Target, a bacterial DUF718 domain-containing protein: MKYSNVVKFKIKESDYDSVVEKLSQPMNFDGLLYSFVIKTGKNTCCSVGIWESESHVINARPEMITFLDSIRDGLEVLSEELGVTDPVSGPIFYEYNA

Starting nanobody, numbered sequentially along the chain: EVQLVESGGGLVQPGGSLTLSCAASGFISGFDLMAWYRQAPGKKRELVAGIFTEGNTIYMDSVKGRFTISRDNAKNSVYLQMNSLRAEDTAVYYCAAYKDRNLGFGDKKTYWGQGTLVTVSS

In silico complex, binder last:
Amino acid sequence: MKYSNVVKFKIKESDYDSVVEKLSQPMNFDGLLYSFVIKTGKNTCCSVGIWESESHVINARPEMITFLDSIRDGLEVLSEELGVTDPVSGPIFYEYNA
Amino acid sequence: EVQLVESGGGLVQPGGSLTLSCAASGFISGFDLMAWYRQAPGKKRELVAGIFTEGNTIYMDSVKGRFTISRDNAKNSVYLQMNSLRAEDTAVYYCAAYKDRNLGFGDKKTYWGQGTLVTVSS
Repeated sequence: MKYSNVVKFKIKESDYDSVVEKLSQPMNFDGLLYSFVIKTGKNTCCSVGIWESESHVINARPEMITFLDSIRDGLEVLSEELGVTDPVSGPIFYEYNA
Repeated sequence: EVQLVESGGGLVQPGGSLTLSCAASGFISGFDLMAWYRQAPGKKRELVAGIFTEGNTIYMDSVKGRFTISRDNAKNSVYLQMNSLRAEDTAVYYCAAYKDRNLGFGDKKTYWGQGTLVTVSS
């Protein structure tokens, strides 16, 4: 069953251009089918990934954390509980292609 | 502080077997997912097998039918039975524990062990 991960984050104003440049690079994770990042406010973003399965996301997690570490200093801390990212994920139970 | 301690690695011939163990220490009594990853020199760390709290399992295709993951929730422990070992299984094996179901780019709630080396060689 296809799976999605959705990650909200906020970019420090001083690092906005450099972080956006890194986010605009292809990410070659095994089983990643489609990915995009949306701007949700002045410095807030939401990254969306569509994957072949949950196991592909779990497999890619160490590499995804390595990427996050490369931009972490450019991200705002959202809360003590969350750190710099606010993730949700789940199986895709409905999909419509117009 | 939670620590994961792996054991059971070693040198084994092709076709041999090993059992890896991973125990959590500290105050965390359960995790939503426990998993084994492995990393060969010069390669990315990759998922080998995972087991959810409800008992569902996942395996990479190359280990299906050869490896079995199991979990003892009371001991916060996960085990990996590795049979029919091949040279390509040579790697450092890492135990990981995930506190909740929200997987992906989240930067918290993953606990890692320091790894145990498995060498499959004649």

Every structure and every effect on binding described here is computed rather than measured.

## Design 1: positions 52 and 105

What Phe52→Asn/Phe105→Ile produces is much weaker predicted binding than the template, meaning the best design so far, here the starting nanobody. In the template, binder Phe52 in CDR2 rests against target Glu54. Binder Phe105 in CDR3 sits among target Val7, Met27 and Met64, with its backbone hydrogen-bonded to target Thr85. The edited binder cannot be placed reliably. Removing aromatic surface is a plausible cause, but the two edits cannot be told apart.

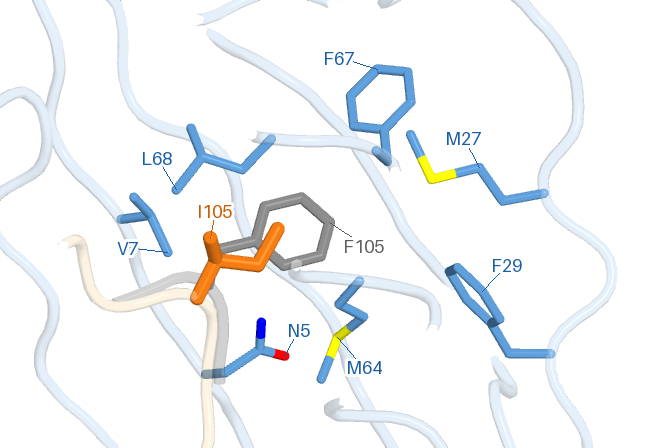
Phe105→Ile near target Val7, Met27, Phe29 and Met64, with the old side chain gray, the new one orange and target residues blue. These views use one predicted model apiece and draw its polar contacts as dashes; only those that persist from model to model count as bonds in the text.

## Design 2: positions 33 and 98

Leu33→Phe/Tyr98→Phe likely makes the nanobody a looser binder than the template, according to the prediction. Binder residue 33 in CDR1 still touches target Ile58, and residue 98 in CDR3 still touches target Arg61. Elsewhere, binder Phe52 loses contact with target Glu54. The bulkier ring at 33 or the missing hydroxyl at 98 may shift how the binder sits on this helical face.

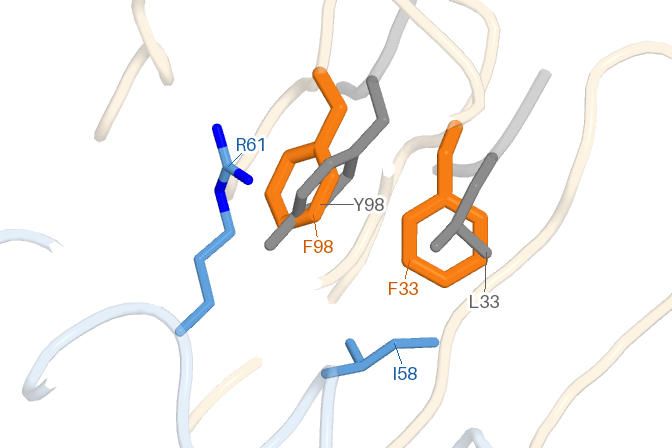
Leu33→Phe/Tyr98→Phe beside target Ile58 and Arg61.

## Design 3: position 33

Honestly, the Leu33→Val mutant looks like a step backward in predicted binding. Binder Leu33 reaches target Ile58, whereas valine, one carbon shorter, makes no lasting contact with the target. Binder Leu103 picks up a contact with target Arg61, which does not make up the difference. This lone edit suggests that hydrophobicity is not enough at 33: the side chain also needs reach.

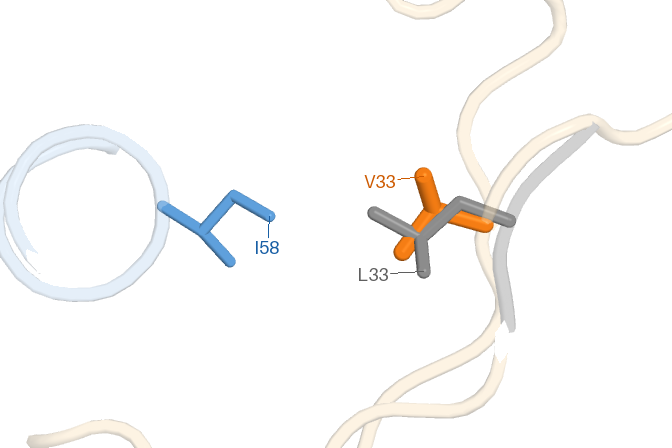
Leu33→Val beside target Ile58.

## Design 4: positions 33 and 108

With Leu33→Phe/Lys108→Glu, the binder is predicted to hold the target far less firmly. In the template, binder Leu33 meets target Ile58, and Lys108 in CDR3 only grazes target Arg61, Glu81, Leu82 and Gly83. No dependable binding geometry emerges after the edits. A negative charge near target Glu81 could be repelled, and the ring at 33 could crowd the helix, but both are inferences.

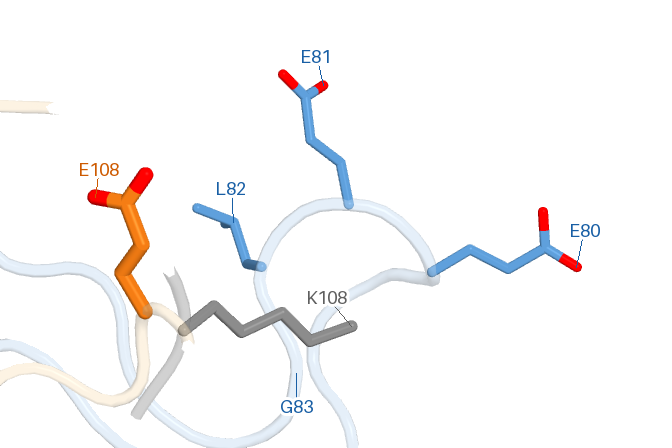
Lys108→Glu near target Glu80, Glu81, Leu82 and Gly83.

## Design 5: positions 58 and 108

What Ile58→Tyr/Lys108→His produces, where the target is concerned, is much weaker computed binding. The binder's own Ile58, in CDR2, lies against target Ser55 in the template, while binder Lys108 is at the edge of the interface. The modelled complex becomes too uncertain for new contacts to be read. Tyrosine adds bulk and histidine removes most of a positive charge; either could matter.

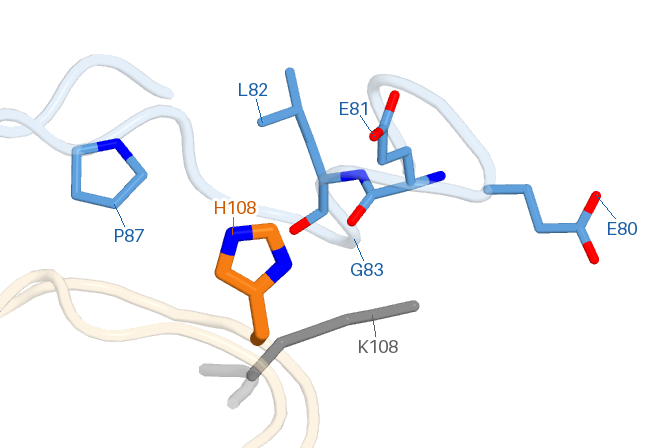
Lys108→His near target Glu80, Glu81, Leu82, Gly83 and Pro87.

## Design 6: positions 101 and 105

Arg101→Pro/Phe105→Trp likely gives a looser binder than the template, as modelled. In CDR3, binder residue 101 trades a salt bridge with target Glu54 for contact with target Ile58. Binder Trp105 lies against target Val7, Phe9, Ser47, Met64, Leu68, Ile71 and Thr85, without the earlier backbone hydrogen bond to Thr85.

Binder Asn102 gains hydrogen bonds to target Tyr3 and Glu54, while binder Phe52 leaves Glu54. Since the indole finds room, the cost may lie in the lost charge or proline's constraint on the loop, though the pair isolates neither edit.

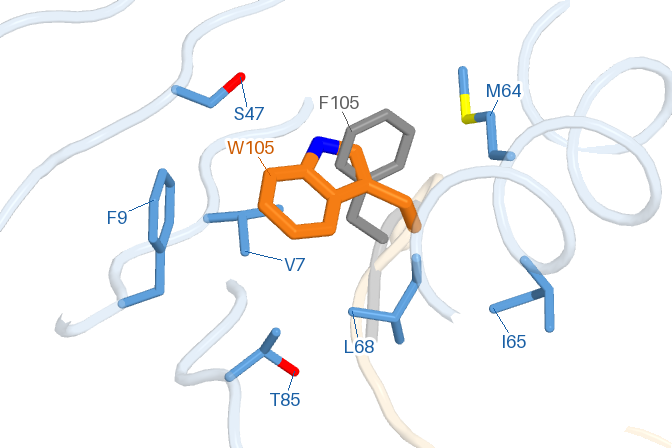
Phe105→Trp among target Val7, Phe9, Ser47, Met64, Leu68 and Thr85.

## Design 7: positions 103 and 110

The Leu103→Arg/Thr110→Asp mutant honestly looks like an improvement in the prediction. Both positions are in CDR3. Binder Leu103 touches target Glu54 and Ile58 and bonds through its backbone to target Ser89; arginine instead forms a salt bridge with target Asp86. At binder position 110, a hydrogen bond to target Arg61 becomes a salt bridge with close packing. Better charge pairing is a reasonable explanation, with each edit's share unknown. Both edits go into the template.

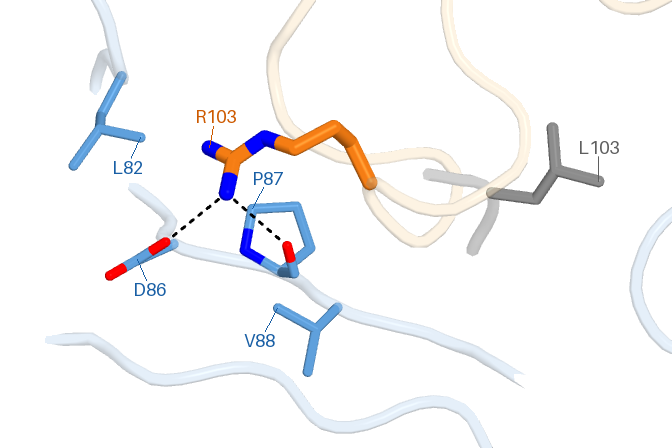
Leu103→Arg near target Leu82, Asp86, Pro87 and Val88, with the old binder laid onto the new pose.

## Design 8: position 107

With Asp107→Trp, the binder is expected to hold the target less firmly. Binder Asp107 in CDR3 forms a salt bridge with target Arg72, touches Gly83, and hydrogen-bonds to the backbone of target Val84, while its own backbone bonds to target Thr85. Tryptophan merely brushes target Leu68, Arg72 and Thr85. A large, uncharged ring seems poorly suited to a site that offers a positive charge and exposed backbone groups.

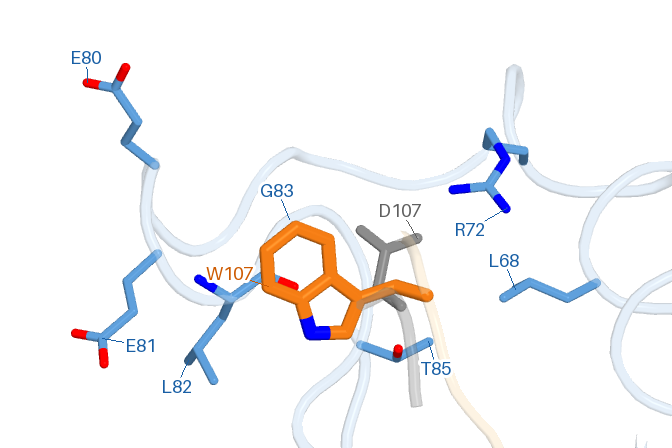
Asp107→Trp near target Leu68, Arg72, Gly83 and Thr85.

## Design 9: position 33

What Leu33→Tyr produces is far weaker predicted binding. Binder Leu33 sits against target Ile58 in the template, and with tyrosine the nanobody has no trustworthy placement. Valine appears too short here, and both designs containing phenylalanine fall behind. Together these results suggest a snug space that suits leucine better than an aromatic ring.

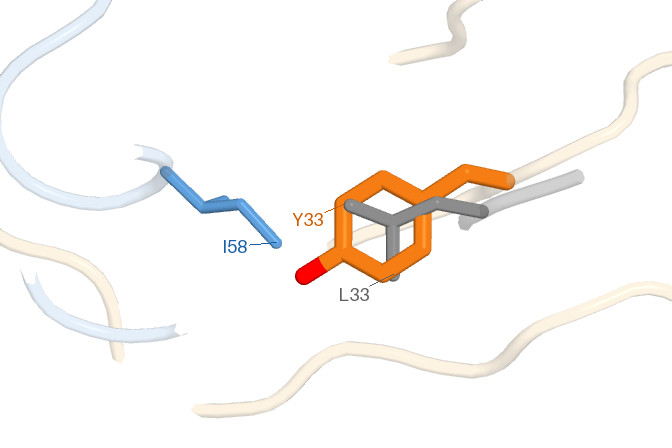
Leu33→Tyr beside target Ile58.

## Design 10: positions 105 and 107

Phe105→Gln/Asp107→Glu likely leaves the binder neither much tighter nor much looser in the prediction, and the template stays. In this template, binder Phe105 rests on target Arg61 and bonds to it through the backbone; glutamine only skims target Arg61 and Pro87. Binder Glu107 gives up aspartate's links to target Arg72, Gly83, Val84 and Thr85 for faint contact with Ile65 and Leu82. Binder Asp110 also loses its packing against target Arg61. The contacts do not explain why these losses cost so little.

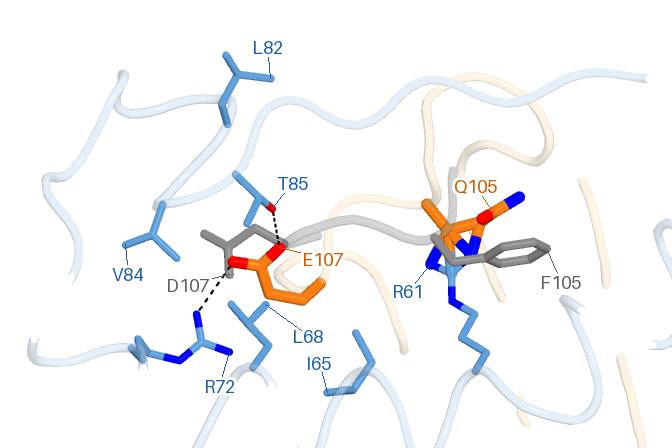
Phe105→Gln/Asp107→Glu near target Arg61, Ile65, Arg72, Leu82 and Thr85.

## Design 11: position 102

Honestly, the Asn102→Ser mutant looks like a wash in computed binding, and the edit is not kept. Binder Asn102 in CDR3 makes a backbone-to-backbone hydrogen bond with Ser89 on a target strand, whereas serine has only marginal contact there. Either that bond contributes little in this template, or the two small polar side chains serve about equally well.

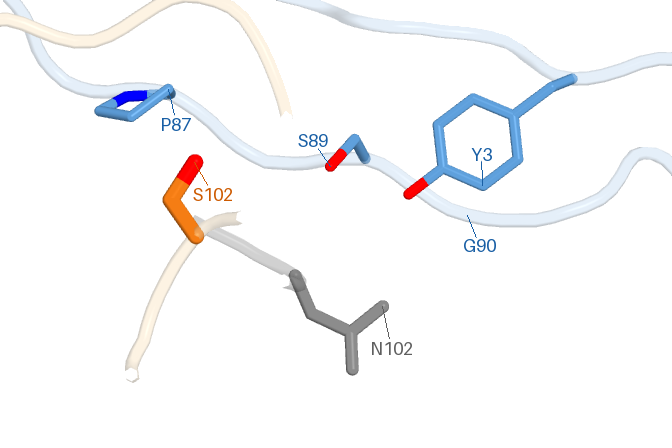
Asn102→Ser near target Tyr3, Pro87, Ser89 and Gly90.

## Design 12: positions 33 and 110

With Leu33→Thr/Asp110→Ser, the modelled binder holds the target less firmly. Binder Thr33 loses leucine's steady contact with target Ile58, as the similarly shaped valine does. Binder Ser110 gives up the salt bridge and packing with target Arg61 and just grazes target Ile65. A hydrophobic contact and a charge pair disappear together, so either or both may account for the drop.

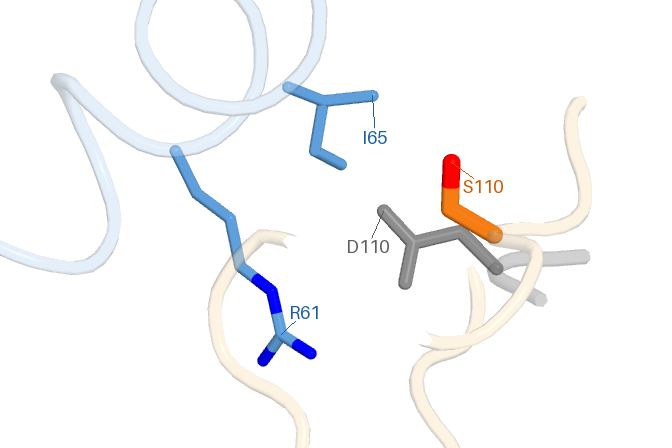
Asp110→Ser near target Arg61 and Ile65.

## Design 13: positions 102 and 105

What Asn102→Asp/Phe105→Trp produces is tighter predicted binding, and both edits join the template. Binder Asp102 touches target Pro87 and hydrogen-bonds to Ser89, replacing the backbone-to-backbone bond. Binder residue 105 moves from target Arg61 into a hydrophobic pocket of target Val7, Met27, Phe29, Met64, Phe67 and Leu68, with a backbone bond to Thr85.

Binder Lys108 gains a backbone bond to target Arg61, while binder Asp110 loses its packing there and binder Arg101 loses its salt bridge with target Glu54. Burial of the indole is an appealing explanation, but tryptophan is never tried alone, and design 6 shows that it does not guarantee a gain.

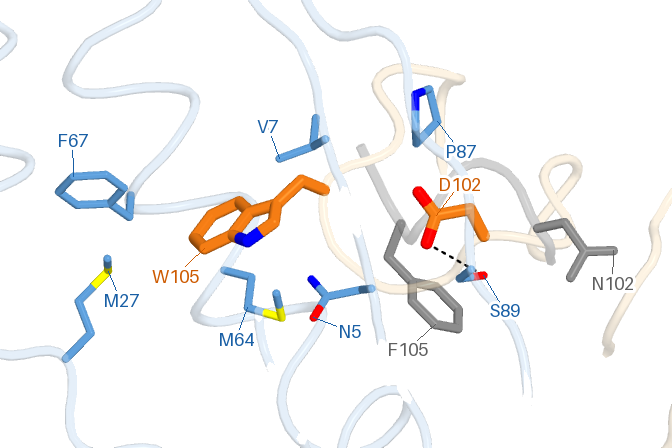
Asn102→Asp/Phe105→Trp near target Val7, Met27, Met64, Phe67, Pro87 and Ser89, with the old binder laid onto the new pose.

## Design 14: positions 103 and 110

Arg103→Met/Asp110→Gln likely makes for a far looser binder than the template, by prediction. Binder residue 103 loses its salt bridge, now with target Glu54; methionine keeps contact with target Ile58 and adds Val57 and a backbone bond to Ser89. Binder Gln110 leans on target Ile65 instead of pairing with Arg61.

Elsewhere, binder Asp100 pairs with target Arg61, the Ile58 residues of the two chains meet, and binder Trp105 reaches target Phe9. However, Trp105 loses target Phe67 and its bond to Thr85, and binder Asp102 loses its bond to target Ser89. The loop appears to rearrange unfavorably, perhaps because the charge at 110 is gone.

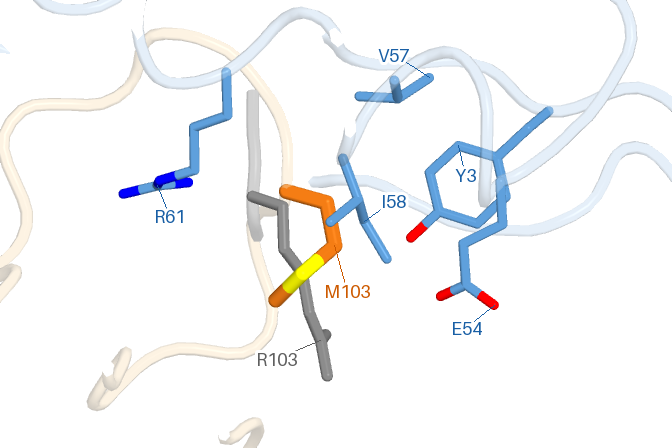
Arg103→Met near target Glu54, Val57, Ile58 and Arg61.

## Design 15: position 98

The Tyr98→Leu mutant frankly looks like a step backward in modelled binding. Both side chains touch target Arg61, but with leucine, binder Gly106 loses its backbone hydrogen bond to that arginine. Binder Asp107 gains a contact with target Val84. Tyrosine may help position the arginine for the rest of CDR3, a job that contact alone does not ensure.

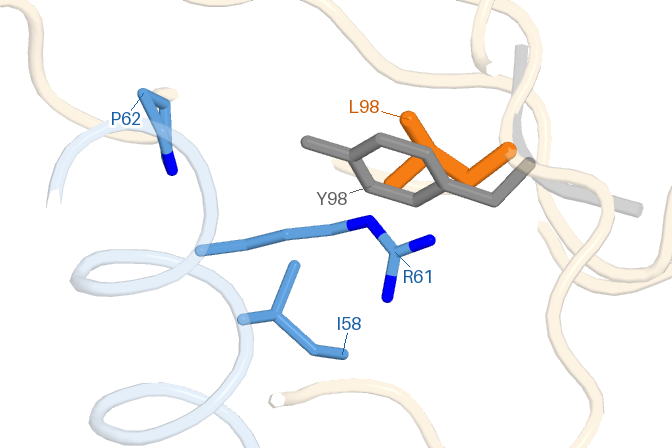
Tyr98→Leu beside target Ile58, Arg61 and Pro62.

## Design 16: positions 98 and 110

With Tyr98→Val/Asp110→Thr, the binder is computed to hold the target much less firmly. Binder Val98 no longer keeps contact with target Arg61, and binder Thr110 offers it a hydrogen bond in place of a salt bridge. Binder Asp102 also loses its bond to target Ser89. New contacts from binder Asp107 to target Leu68 and from binder Lys108 to the backbone of target Glu80 do not compensate. Both edits reduce the support around Arg61, which may explain the size of the drop.

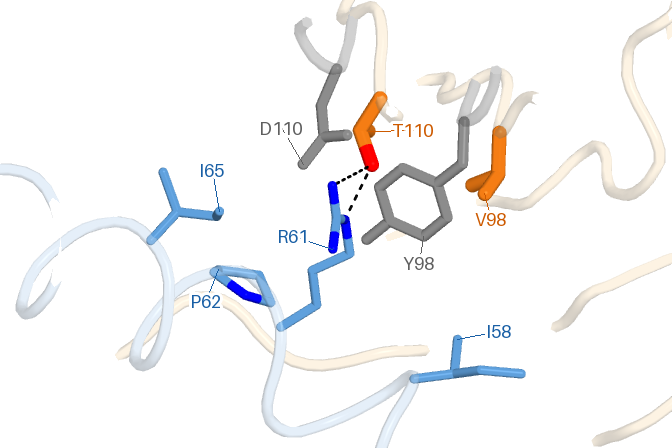
Tyr98→Val/Asp110→Thr near target Ile58, Arg61, Pro62 and Ile65.

## Design 17: positions 104 and 107

What Gly104→Asn/Asp107→Glu produces is weaker expected binding. Binder Gly104 in CDR3 bonds through its backbone to target Arg61, while asparagine only brushes target Asn5, Arg61, Pro87 and Ser89. Binder Glu107 retains the links to target Arg72, Gly83 and Val84 but drops the backbone bond to Thr85. Binder Asp102 and Arg103 lose contact with target Pro87 and Ile58, respectively. A side chain at 104 may distort the turn, though the longer acid could also contribute.

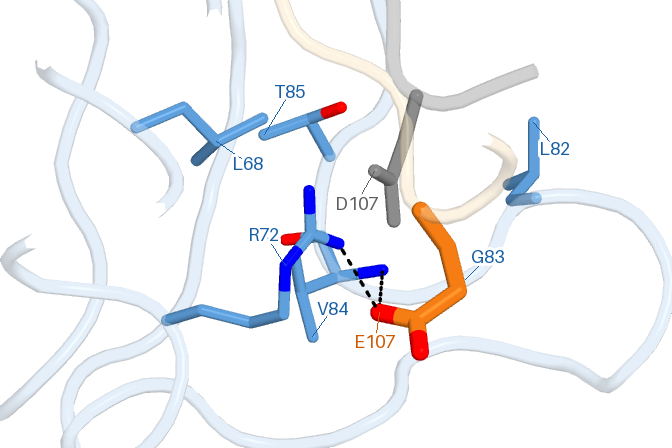
Asp107→Glu near target Arg72, Gly83, Val84 and Thr85.

## Design 18: position 103

Arg103→Leu likely makes the nanobody a tighter binder, as predicted, and this design becomes the template. Binder Leu103 gives up the salt bridge with target Glu54 and lies against target Ile58 and Arg61. Binder Trp105 gains a backbone bond to target Asn5 and leaves target Leu68, while binder Asp107 picks up Leu68 and Val84. A compact hydrophobic side chain seems to seat this loop better. Leucine is also the starting residue, which hints that Asp110 drives the gain in design 7, although the surrounding loop differs.

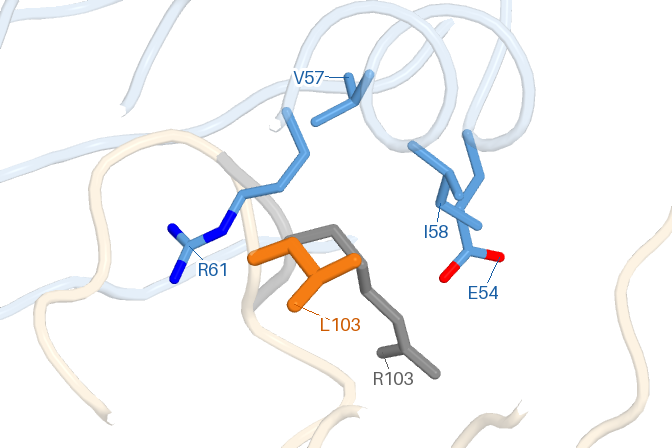
Arg103→Leu beside target Glu54, Val57, Ile58 and Arg61.

## Design 19: positions 52 and 102

Honestly, the Phe52→Ala/Asp102→Gln mutant looks like a large step backward in predicted binding. Binder Ala52 cannot maintain the ring's contact with target Glu54. Binder Gln102 loses the hydrogen bond to target Ser89 and only skims Pro87, Val88 and Ser89. Binder Trp105 also loses target Phe29 and its backbone bond to target Asn5, so the disturbance seems to spread into the pocket. Neither edit is isolated.

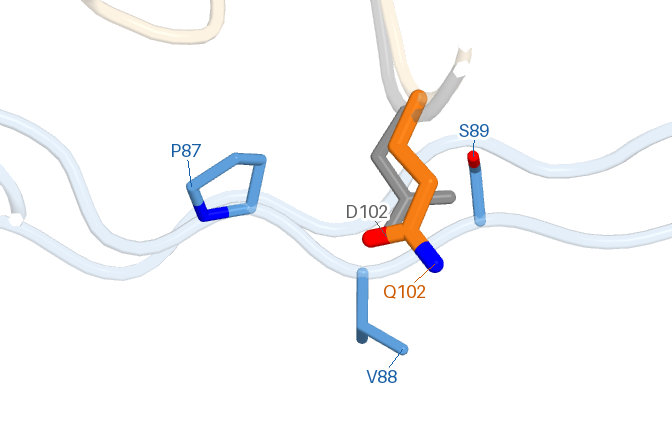
Asp102→Gln near target Pro87, Val88 and Ser89.

## The best design

Design 18 is the best overall, with far better predicted binding than the start and a confidently modelled interface. It differs from the start by Asn102→Asp/Phe105→Trp/Thr110→Asp.

Final sequence: EVQLVESGGGLVQPGGSLTLSCAASGFISGFDLMAWYRQAPGKKRELVAGIFTEGNTIYMDSVKGRFTISRDNAKNSVYLQMNSLRAEDTAVYYCAAYKDRDLGWGDKKDYWGQGTLVTVSS

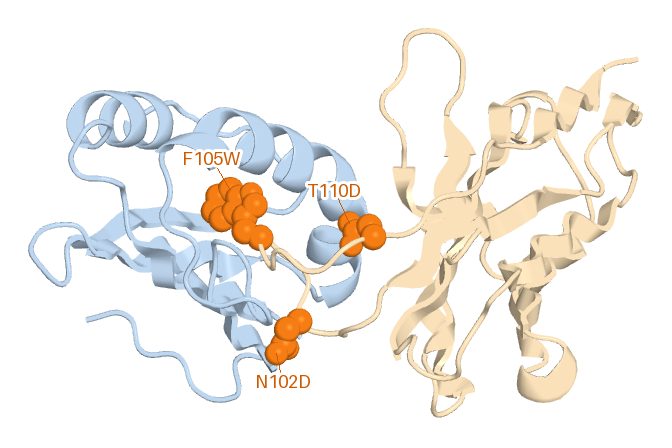
The whole final complex, with the target pale blue, the binder pale orange and the side chains that differ from the start as orange spheres.

## What this target wants

The predictions favor a CDR3 that surrounds target Arg61 and fills the neighboring hydrophobic pocket. Binder Tyr98 and Leu103 lie against the arginine, Asp110 pairs with its charge, and the backbones of Gly104, Gly106 and Lys108 hydrogen-bond to it. A large aromatic at binder position 105 suits the pocket of target Val7, Met27, Phe29, Met64 and Phe67; tryptophan is favored together with binder Asp102, which bonds to target Ser89. A short acid at binder position 107 fits target Arg72 and the Gly83 to Thr85 loop.

On the helical face, the predictions favor binder Leu33 against target Ile58, and the best design keeps binder Phe52 against target Glu54. Binder framework residues Tyr37, Lys44, Leu47 and Trp112 meet the target between Ile58 and Glu63, though no edit tests them.

Single edits argue against valine or tyrosine at binder position 33, leucine at 98, tryptophan at 107 and, in the final loop, arginine at 103. Paired edits argue, less directly, against removing the acid at 110, the ring at 52, the glycine at 104 or the lysine at 108.